Q: The target is a bacterial 7,8-dihydroneopterin aldolase, with this sequence: MDRIFLHGMRFMACHGALPHEREVPQAFEADAELRLDLCEAGETDDLRNTVNYAEVYELIRRVIEGVPKALIEALAEEAAAQILATFPRIRSVTLTVHKPAAPIAGIFADVGVSITRDRGQ

The starting design is a 72-residue minibinder: NSPSEKNIKLAIKFIKEQVDINKDYPDDLEEKLDTNIELYAEIMGLSDEDVDYLKDVAEEFIEEVKEELKEQ

The two are predicted to dock like this:
């Protein structure tokens, strides 16, 4: 299935279960892959036959910069649910949320979650 | 009083929390913090001078933790 992708979207926000995470901003990165049929849009050159990725970006920004959550799983879940609810053409969405400064004792490059949600399950 | 002063103060708090989380194993922490500071600065629009300053602050915090471990 064809897809639209938005990779490497970066935001400063206060998500996490620890008290300092709610007060001190840290970086989050999001990736989205939106599965839909792009054939008609490609043949017609008509914006009404696709999904505007600028609108998807704004939706993701609003979720991540919005209400603080304890879990990045909850960020990914809410963003995926809102994407499917807002854009009927999207059949499936994969959301990856990165939290590279996760408060874990250890040396690592990245920490994150990736979920896939299908319309209608 | 400048917006950059506020962002630098927040960055220092971020660095301190990261060092405190890793206080029992401060070796190799400098590379992790350098990467996180660069990302923080990119998003918040901090200057290269501010990044250098924050890396020096991180080094100082790491040295304080290493000294505390020697006393244990």
């Amino acid at each position: 299935m064809d897809r639209i992708f938005l990779h490497g979207m970066r935001f400063m926000a206060c998500h996490g279960a620890l008290p300092h995470e709610r007060e001190v901003p840290q970086a989050f990165e999001a990736d989205a892959e939106l599965r839909l049929d792009l054939c008609e849009a490609g043949e017609t050159d008509d914006l009404r036959n696709t999904v505007n990725y600028a609108e998807v970006y704004e939706l993701i920004r609003r979720v991540i910069e919005g209400v603080p959550k304890a879990l990045i799983e909850a960020l990914a879940e809410e963003a995926a649910a809102q994407i499917l609810a807002t854009f009927p053409r999207i059949r499936s969405v994969t959301l990856t949320v990165h939290k590279p400064a996760a408060p874990i004792a250890g040396i690592f490059a990245d920490v994150g979650v990736s979920i896939t949600r299908d319309r209608g399950q | 009083n400048s917006p950059s002063e506020k962002n630098i103060k927040l960055a220092i708090k971020f660095i301190k929390e990261q060092v405190d989380i890793n206080k029992d194993y401060p070796d190799d922490l400098e590379e992790k913090l350098d990467t996180n500071i660069e990302l923080y600065a990119e998003i918040m629009g901090l200057s290269d001078e501010d990044v250098d300053y924050l890396k020096d602050v991180a080094e100082e915090f790491i040295e304080e933790v290493k000294e505390e471990l020697k006393e244990q």

How does it sit on the target?

A: Two helices form the interface. Along the first, binder Leu10, Lys13 and Glu17 meet target Pro25, Val24 and His20, while binder Phe14, Gln18, Ile21 and Asn22 follow the target loop from Ala101 to Gly106. On the second, binder Lys32 reaches that same loop, and binder residues from Leu39 to Met44 cover the target strands carrying Arg10, Phe11, Met12 and Ala27. All structures and outcomes here come from prediction, so real binding may differ.

Q: Each step changes the template, meaning the best binder so far. What happens with asparagine 22 to tyrosine and isoleucine 43 to valine?

A: Predicted affinity falls. In the template, Asn22 hydrogen-bonds to the backbone of target Gly106, and Ile43 rests on target Arg10, Phe11, Met12 and Ala27. Tyrosine is much bulkier than asparagine, and valine is a carbon short of isoleucine. Either could disturb the fit, but the variant has no reliable placement to show how.

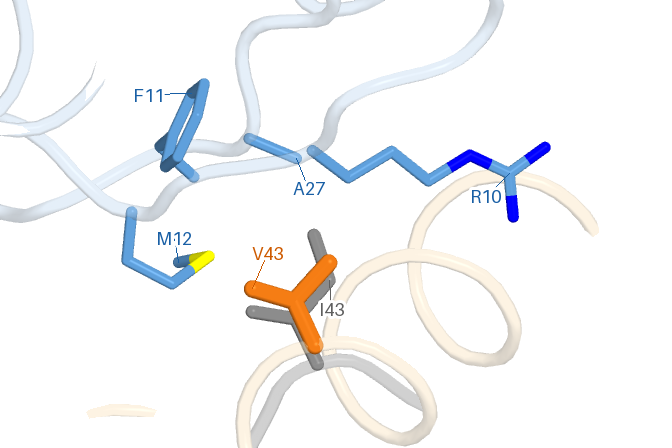
Binder isoleucine 43 to valine beside target Arg10, Phe11, Met12 and Ala27, with the old side chain gray, the new one orange and target residues blue. In every panel, a dashed line is a polar contact in that particular model; only those that persist from model to model count as bonds in the text.

Q: What about isoleucine 21 to valine with isoleucine 43 to serine?

A: This pair comes out behind in the prediction. Binder Ile21, on the first helix, normally lies against target Pro103, Ile104 and Ala105. Both changes remove nonpolar surface, which plausibly loosens the packing, though the new arrangement is uncertain.

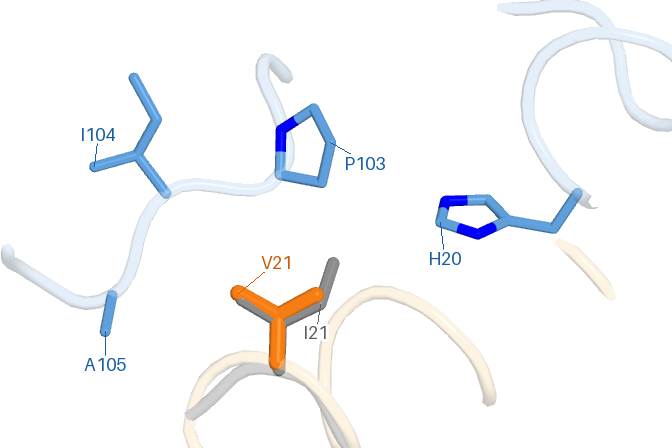
Binder isoleucine 21 to valine, near target His20, Pro103, Ile104 and Ala105.

Q: And isoleucine 21 to aspartate with methionine 44 to phenylalanine?

A: The result is expected to be a weaker binder, with no dependable pose. Aspartate would bring a charge to a largely nonpolar patch. Phenylalanine would put a rigid ring where flexible binder Met44 touches target Met12. Their effects cannot be separated.

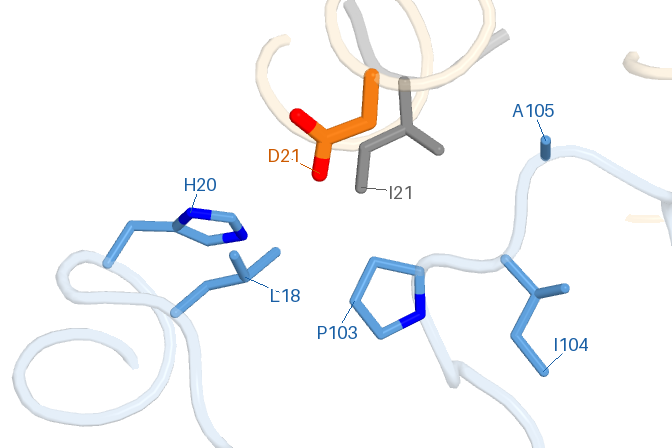
Binder isoleucine 21 to aspartate, with target His20, Pro103, Ile104 and Ala105.

Q: How do asparagine 22 to leucine and asparagine 36 to phenylalanine fare?

A: They lower predicted affinity. Leucine's side chain cannot hydrogen-bond to target Gly106, and phenylalanine adds bulk where binder Asn36, on the second helix, only grazes target Pro100 and Ala101. Both explanations are tentative, since the binder's position is unresolved.

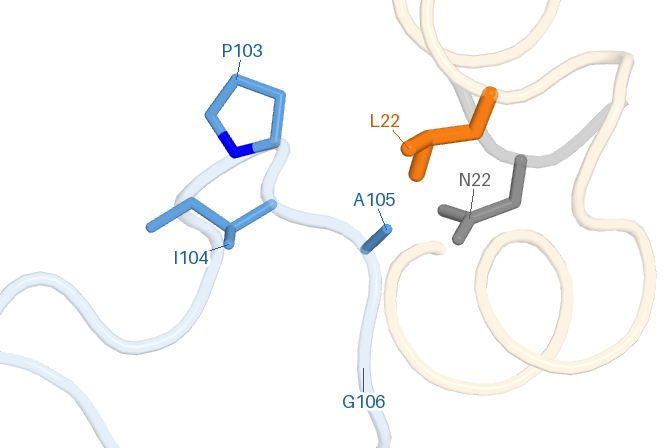
Binder asparagine 22 to leucine, beside target Pro103 through Gly106.

Q: Suppose the changes are lysine 32 to methionine and methionine 44 to valine.

A: The template stays ahead in the prediction. Its Lys32 hydrogen-bonds to the backbone of target Gly106 and leans on target Ile107 and Phe108. Methionine offers similar length without the donor group, while valine shortens the reach toward target Met12. No trustworthy pose shows which matters.

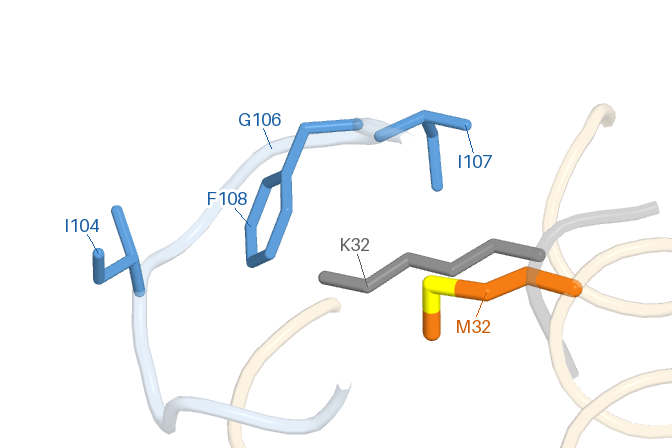
Binder lysine 32 to methionine, near target Gly106, Ile107 and Phe108.

Q: What follows from lysine 32 to glutamine and glutamate 42 to aspartate?

A: Predicted affinity rises, and both changes enter the template. Binder Gln32 keeps the bond to target Gly106 and the contact with Ile107, and now also hydrogen-bonds to the backbone of target Phe108. An amide can both donate and accept, which suits an exposed backbone. Binder Asp42, though shorter than glutamate, preserves the salt bridge with target Arg10. This step alone cannot divide the credit.

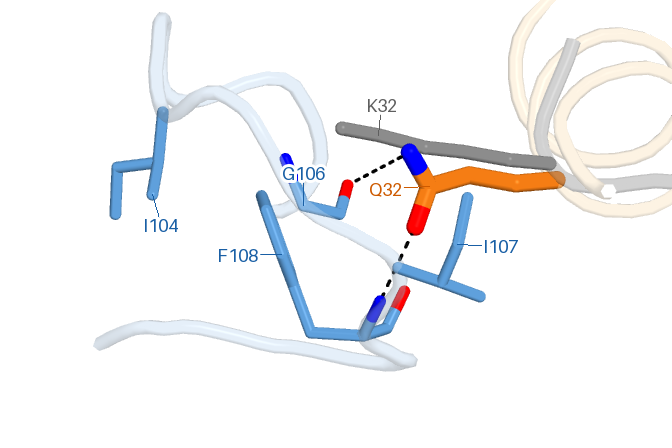
Binder lysine 32 to glutamine, alongside target Gly106, Ile107 and Phe108.

Q: What do glutamate 17 to alanine and isoleucine 43 to valine do?

A: They come out behind in the prediction. Binder Ala17 still touches target His20. Binder Val43 keeps target Arg10, Phe11 and Met12 but no longer reaches Ala27, and binder Asp28 loses its contact with target Ile107. The smaller side chains may fill the interface less completely.

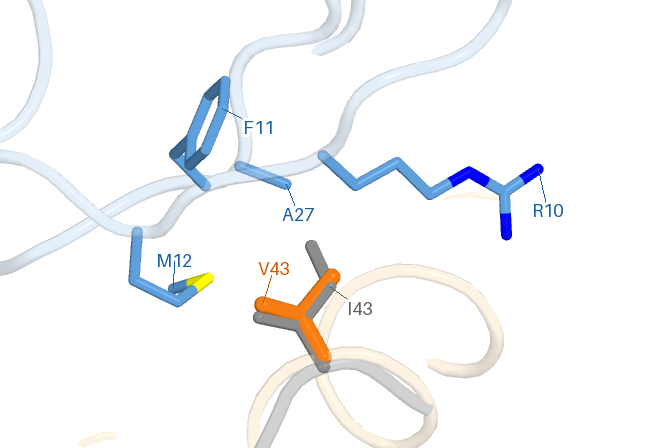
Binder isoleucine 43 to valine, against target Arg10, Phe11, Met12 and Ala27.

Q: How about glutamate 17 to proline with glutamine 32 to arginine?

A: A much weaker binder is expected, and it cannot be placed with confidence. Proline lacks the backbone hydrogen needed within a helix, so it may distort the first helix opposite target His20. Arginine also replaces the amide that bonds to target Gly106 and Phe108.

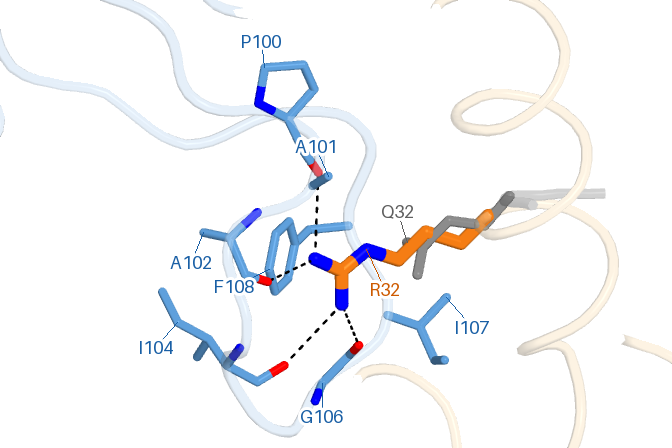
Binder glutamine 32 to arginine, by the target loop including Gly106, Ile107 and Phe108.

Q: What is the effect of tyrosine 40 to alanine on its own?

A: It raises predicted affinity and is carried forward. Binder Ala40 touches target Met12, as the tyrosine did, so the contacts do not explain the gain. Losing the ring may let the second helix settle closer, and alanine also favors helices.

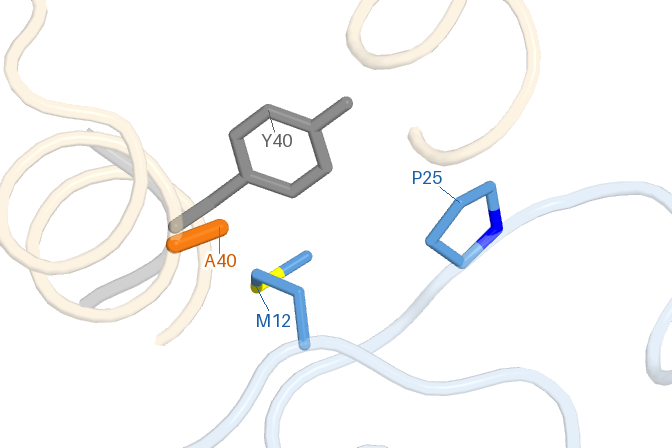
Binder tyrosine 40 to alanine, near target Met12 and Pro25.

Q: And glutamine 32 to lysine together with asparagine 36 to glutamine?

A: Predicted affinity falls sharply, leaving no credible pose. Lysine gives up the amide facing the target backbone. Binder Asn36 sits against target Ala101 in this template, so a longer side chain there might crowd the loop.

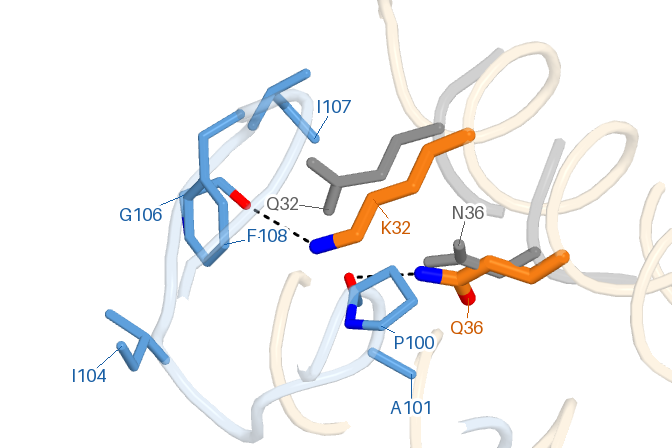
Binder glutamine 32 to lysine and asparagine 36 to glutamine, with target Pro100, Ala101, Gly106 and Phe108.

Q: What about aspartate 28 to glutamate and isoleucine 43 to leucine?

A: The variant lands far behind in the prediction, and how it sits is unclear. Binder Asp28, in the loop between the helices, only brushes target Ile107, and glutamate extends its charge farther out. Leucine matches isoleucine in size but branches differently, which may suit the target strands less well. Either change could be responsible.

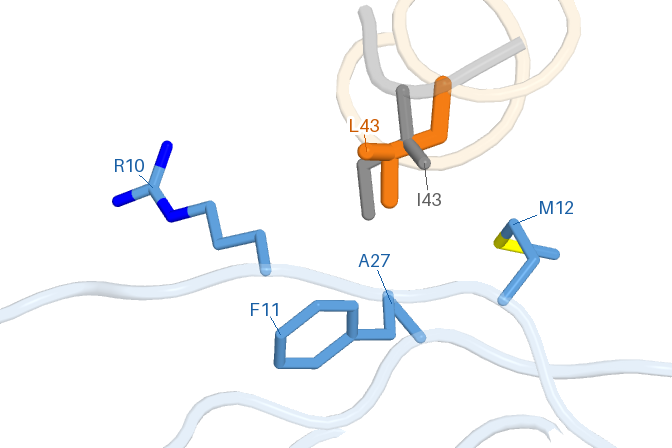
Binder isoleucine 43 to leucine, beside target Arg10, Phe11, Met12 and Ala27.

Q: How do glutamate 17 to tyrosine and threonine 35 to arginine turn out?

A: This is expected to be a stronger binder, and it becomes the template. Glutamate touched only target His20, whereas binder Tyr17 covers Val24 as well, probably helped by its broad ring. On the second helix, Thr35 had no lasting contact, while the longer Arg35 just reaches target Phe108 and Ala109. Both may contribute.

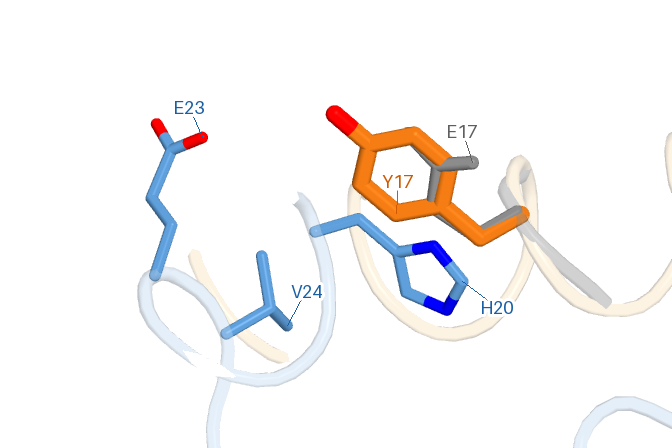
Binder glutamate 17 to tyrosine, with target His20, Glu23 and Val24.

Q: What happens with tyrosine 17 to phenylalanine and leucine 29 to proline?

A: There is a large fall in predicted affinity. Binder Phe17 retains the contacts with target His20 and Val24, while Pro29 loses leucine's faint touch on target Ile107. That seems too little to explain the drop. Proline may upset the start of the second helix, though the missing tyrosine hydroxyl could also matter.

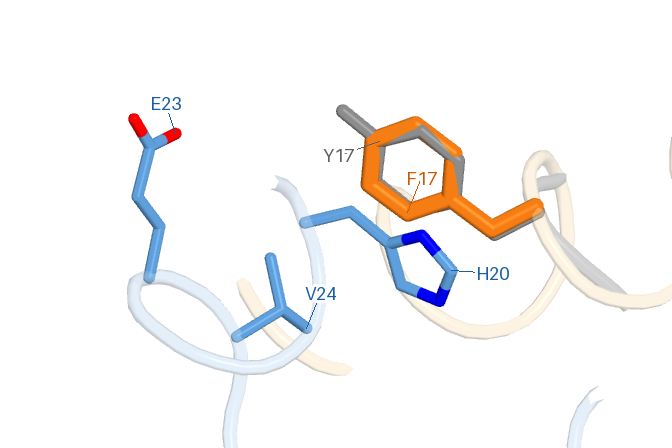
Binder tyrosine 17 to phenylalanine, near target His20, Glu23 and Val24.

Q: And tyrosine 25 to isoleucine alone?

A: It comes out well behind in the prediction, without a settled pose. Binder Tyr25 has no persistent target contact in this template, so direct contacts give no explanation. Its ring may support the connecting loop that positions the two helices.

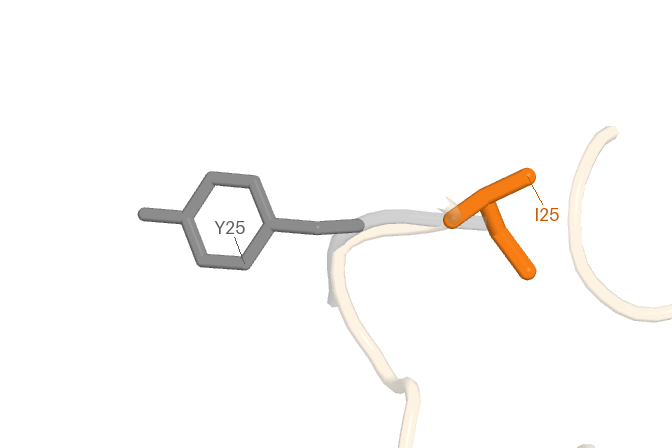
Binder tyrosine 25 to isoleucine, laid onto the earlier design's pose, with no target residue close enough to draw.

Q: What does glutamine 32 to lysine do by itself?

A: Predicted affinity falls. Binder Lys32 bonds to target Gly106 and touches Ile107 and Phe108, but lacks glutamine's hydrogen bond to the Phe108 backbone. This isolates a preference for glutamine, probably because of that bond. The steeper fall when lysine came with Gln36 hints that the latter had its own cost, although that template was different.

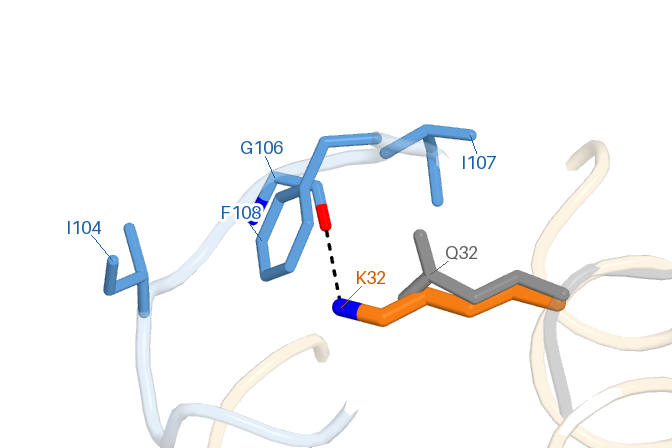
Binder glutamine 32 to lysine, beside target Gly106, Ile107 and Phe108.

Q: How about asparagine 22 to arginine with methionine 44 to glutamine?

A: The pair comes out ahead in the prediction and joins the template. Binder Arg22 keeps the backbone bond to target Gly106 and adds one to Ala102, as a long side chain with several donors can. Binder Gln44 still touches target Met12. Elsewhere, binder Tyr25 now lies against target Gly106 and Ile107, while Gln32 gives up its bond to Gly106. The wider hold on the loop may explain the gain, but neither change is isolated.

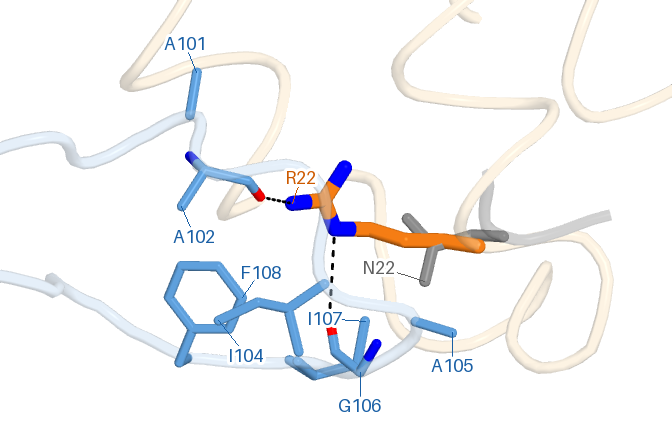
Binder arginine replacing asparagine 22, along the target loop including Ala102 and Gly106.

Q: What comes of lysine 13 to alanine and isoleucine 21 to tyrosine?

A: Predicted affinity holds about level, so the template stays. Binder Ala13 still meets target Val24. Binder Tyr21 keeps target Pro103 but trades Ile104 and Ala105 for packing and a hydrogen bond with His20, and binder Gln18 gains packing against target Ala101. The gains and losses may cancel.

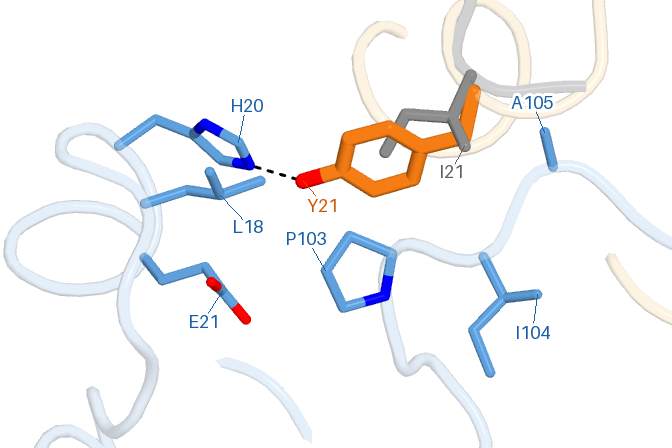
Binder isoleucine 21 to tyrosine, with target His20, Pro103, Ile104 and Ala105.

Q: And glutamine 18 to histidine?

A: It roughly ties in the prediction and is not carried forward. Binder Gln18 hydrogen-bonds to the backbone of target Ala101, whereas histidine merely skims that residue. The bond apparently adds little here, or something else offsets its loss.

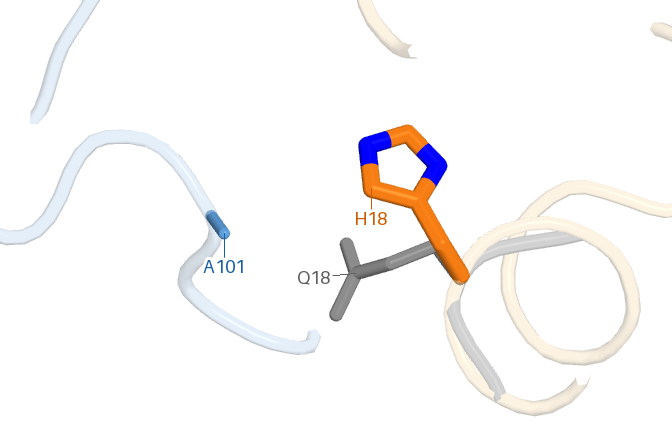
Binder glutamine 18 to histidine, next to target Ala101.

Q: What about leucine 29 to phenylalanine with isoleucine 43 to tyrosine?

A: Predicted affinity drops steeply. Binder Phe29 makes fuller contact with target Ile107 than leucine did, and Tyr43 touches the same target residues as isoleucine. However, binder Tyr25 loses target Gly106 and Ile107, and binder Leu39 loses target Arg10. One or both rings may be pushing neighboring side chains off the target.

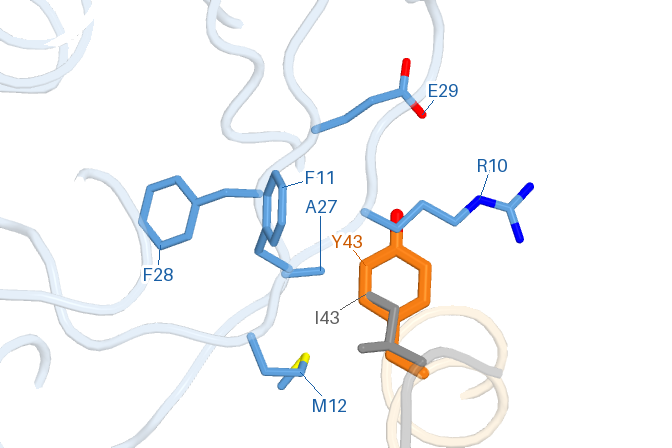
Binder isoleucine 43 to tyrosine, against target Arg10, Phe11, Met12 and Ala27.

Q: Which design is best overall?

A: The template carrying Tyr17, Arg22, Gln32, Arg35, Ala40, Asp42 and Gln44. It is expected to be a much stronger binder than the start, and its modelled interface is confident. Its sequence is: NSPSEKNIKLAIKFIKYQVDIRKDYPDDLEEQLDRNIELAADIQGLSDEDVDYLKDVAEEFIEEVKEELKEQ

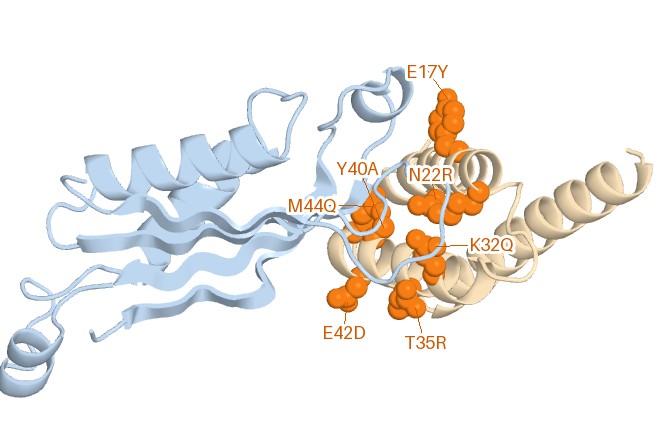
The whole final complex, with the target pale blue, the binder pale orange and side chains that differ from the start as orange spheres.

Q: So what does this target want from a binder?

A: At the target loop from Ala101 to Phe108, the predictions favor polar side chains that bond to the backbone. In the best design, binder Arg22 engages target Ala102 and Gly106, while binder Gln32 and Arg35 engage Phe108. Glutamine at 32 is preferred to lysine in a direct comparison. Binder Ile21 and Tyr25 supply packing, and Tyr25 matters even in a template where it has no stable target contact. Position 18 tolerates histidine, and position 21 accepts tyrosine when paired with Ala13.

At target His20 and Val24, the favored design presents a tyrosine ring from position 17. Over the target strands, it uses Ile43 for packing, an acid at 42 for target Arg10, and small Ala40 beside target Met12, a change that helps by itself.

The predictions argue against replacing Tyr25 with isoleucine. They also discourage proline at 17 or 29, larger side chains at 36, and smaller, larger or differently branched ones at 43, though each of those appears only alongside another change.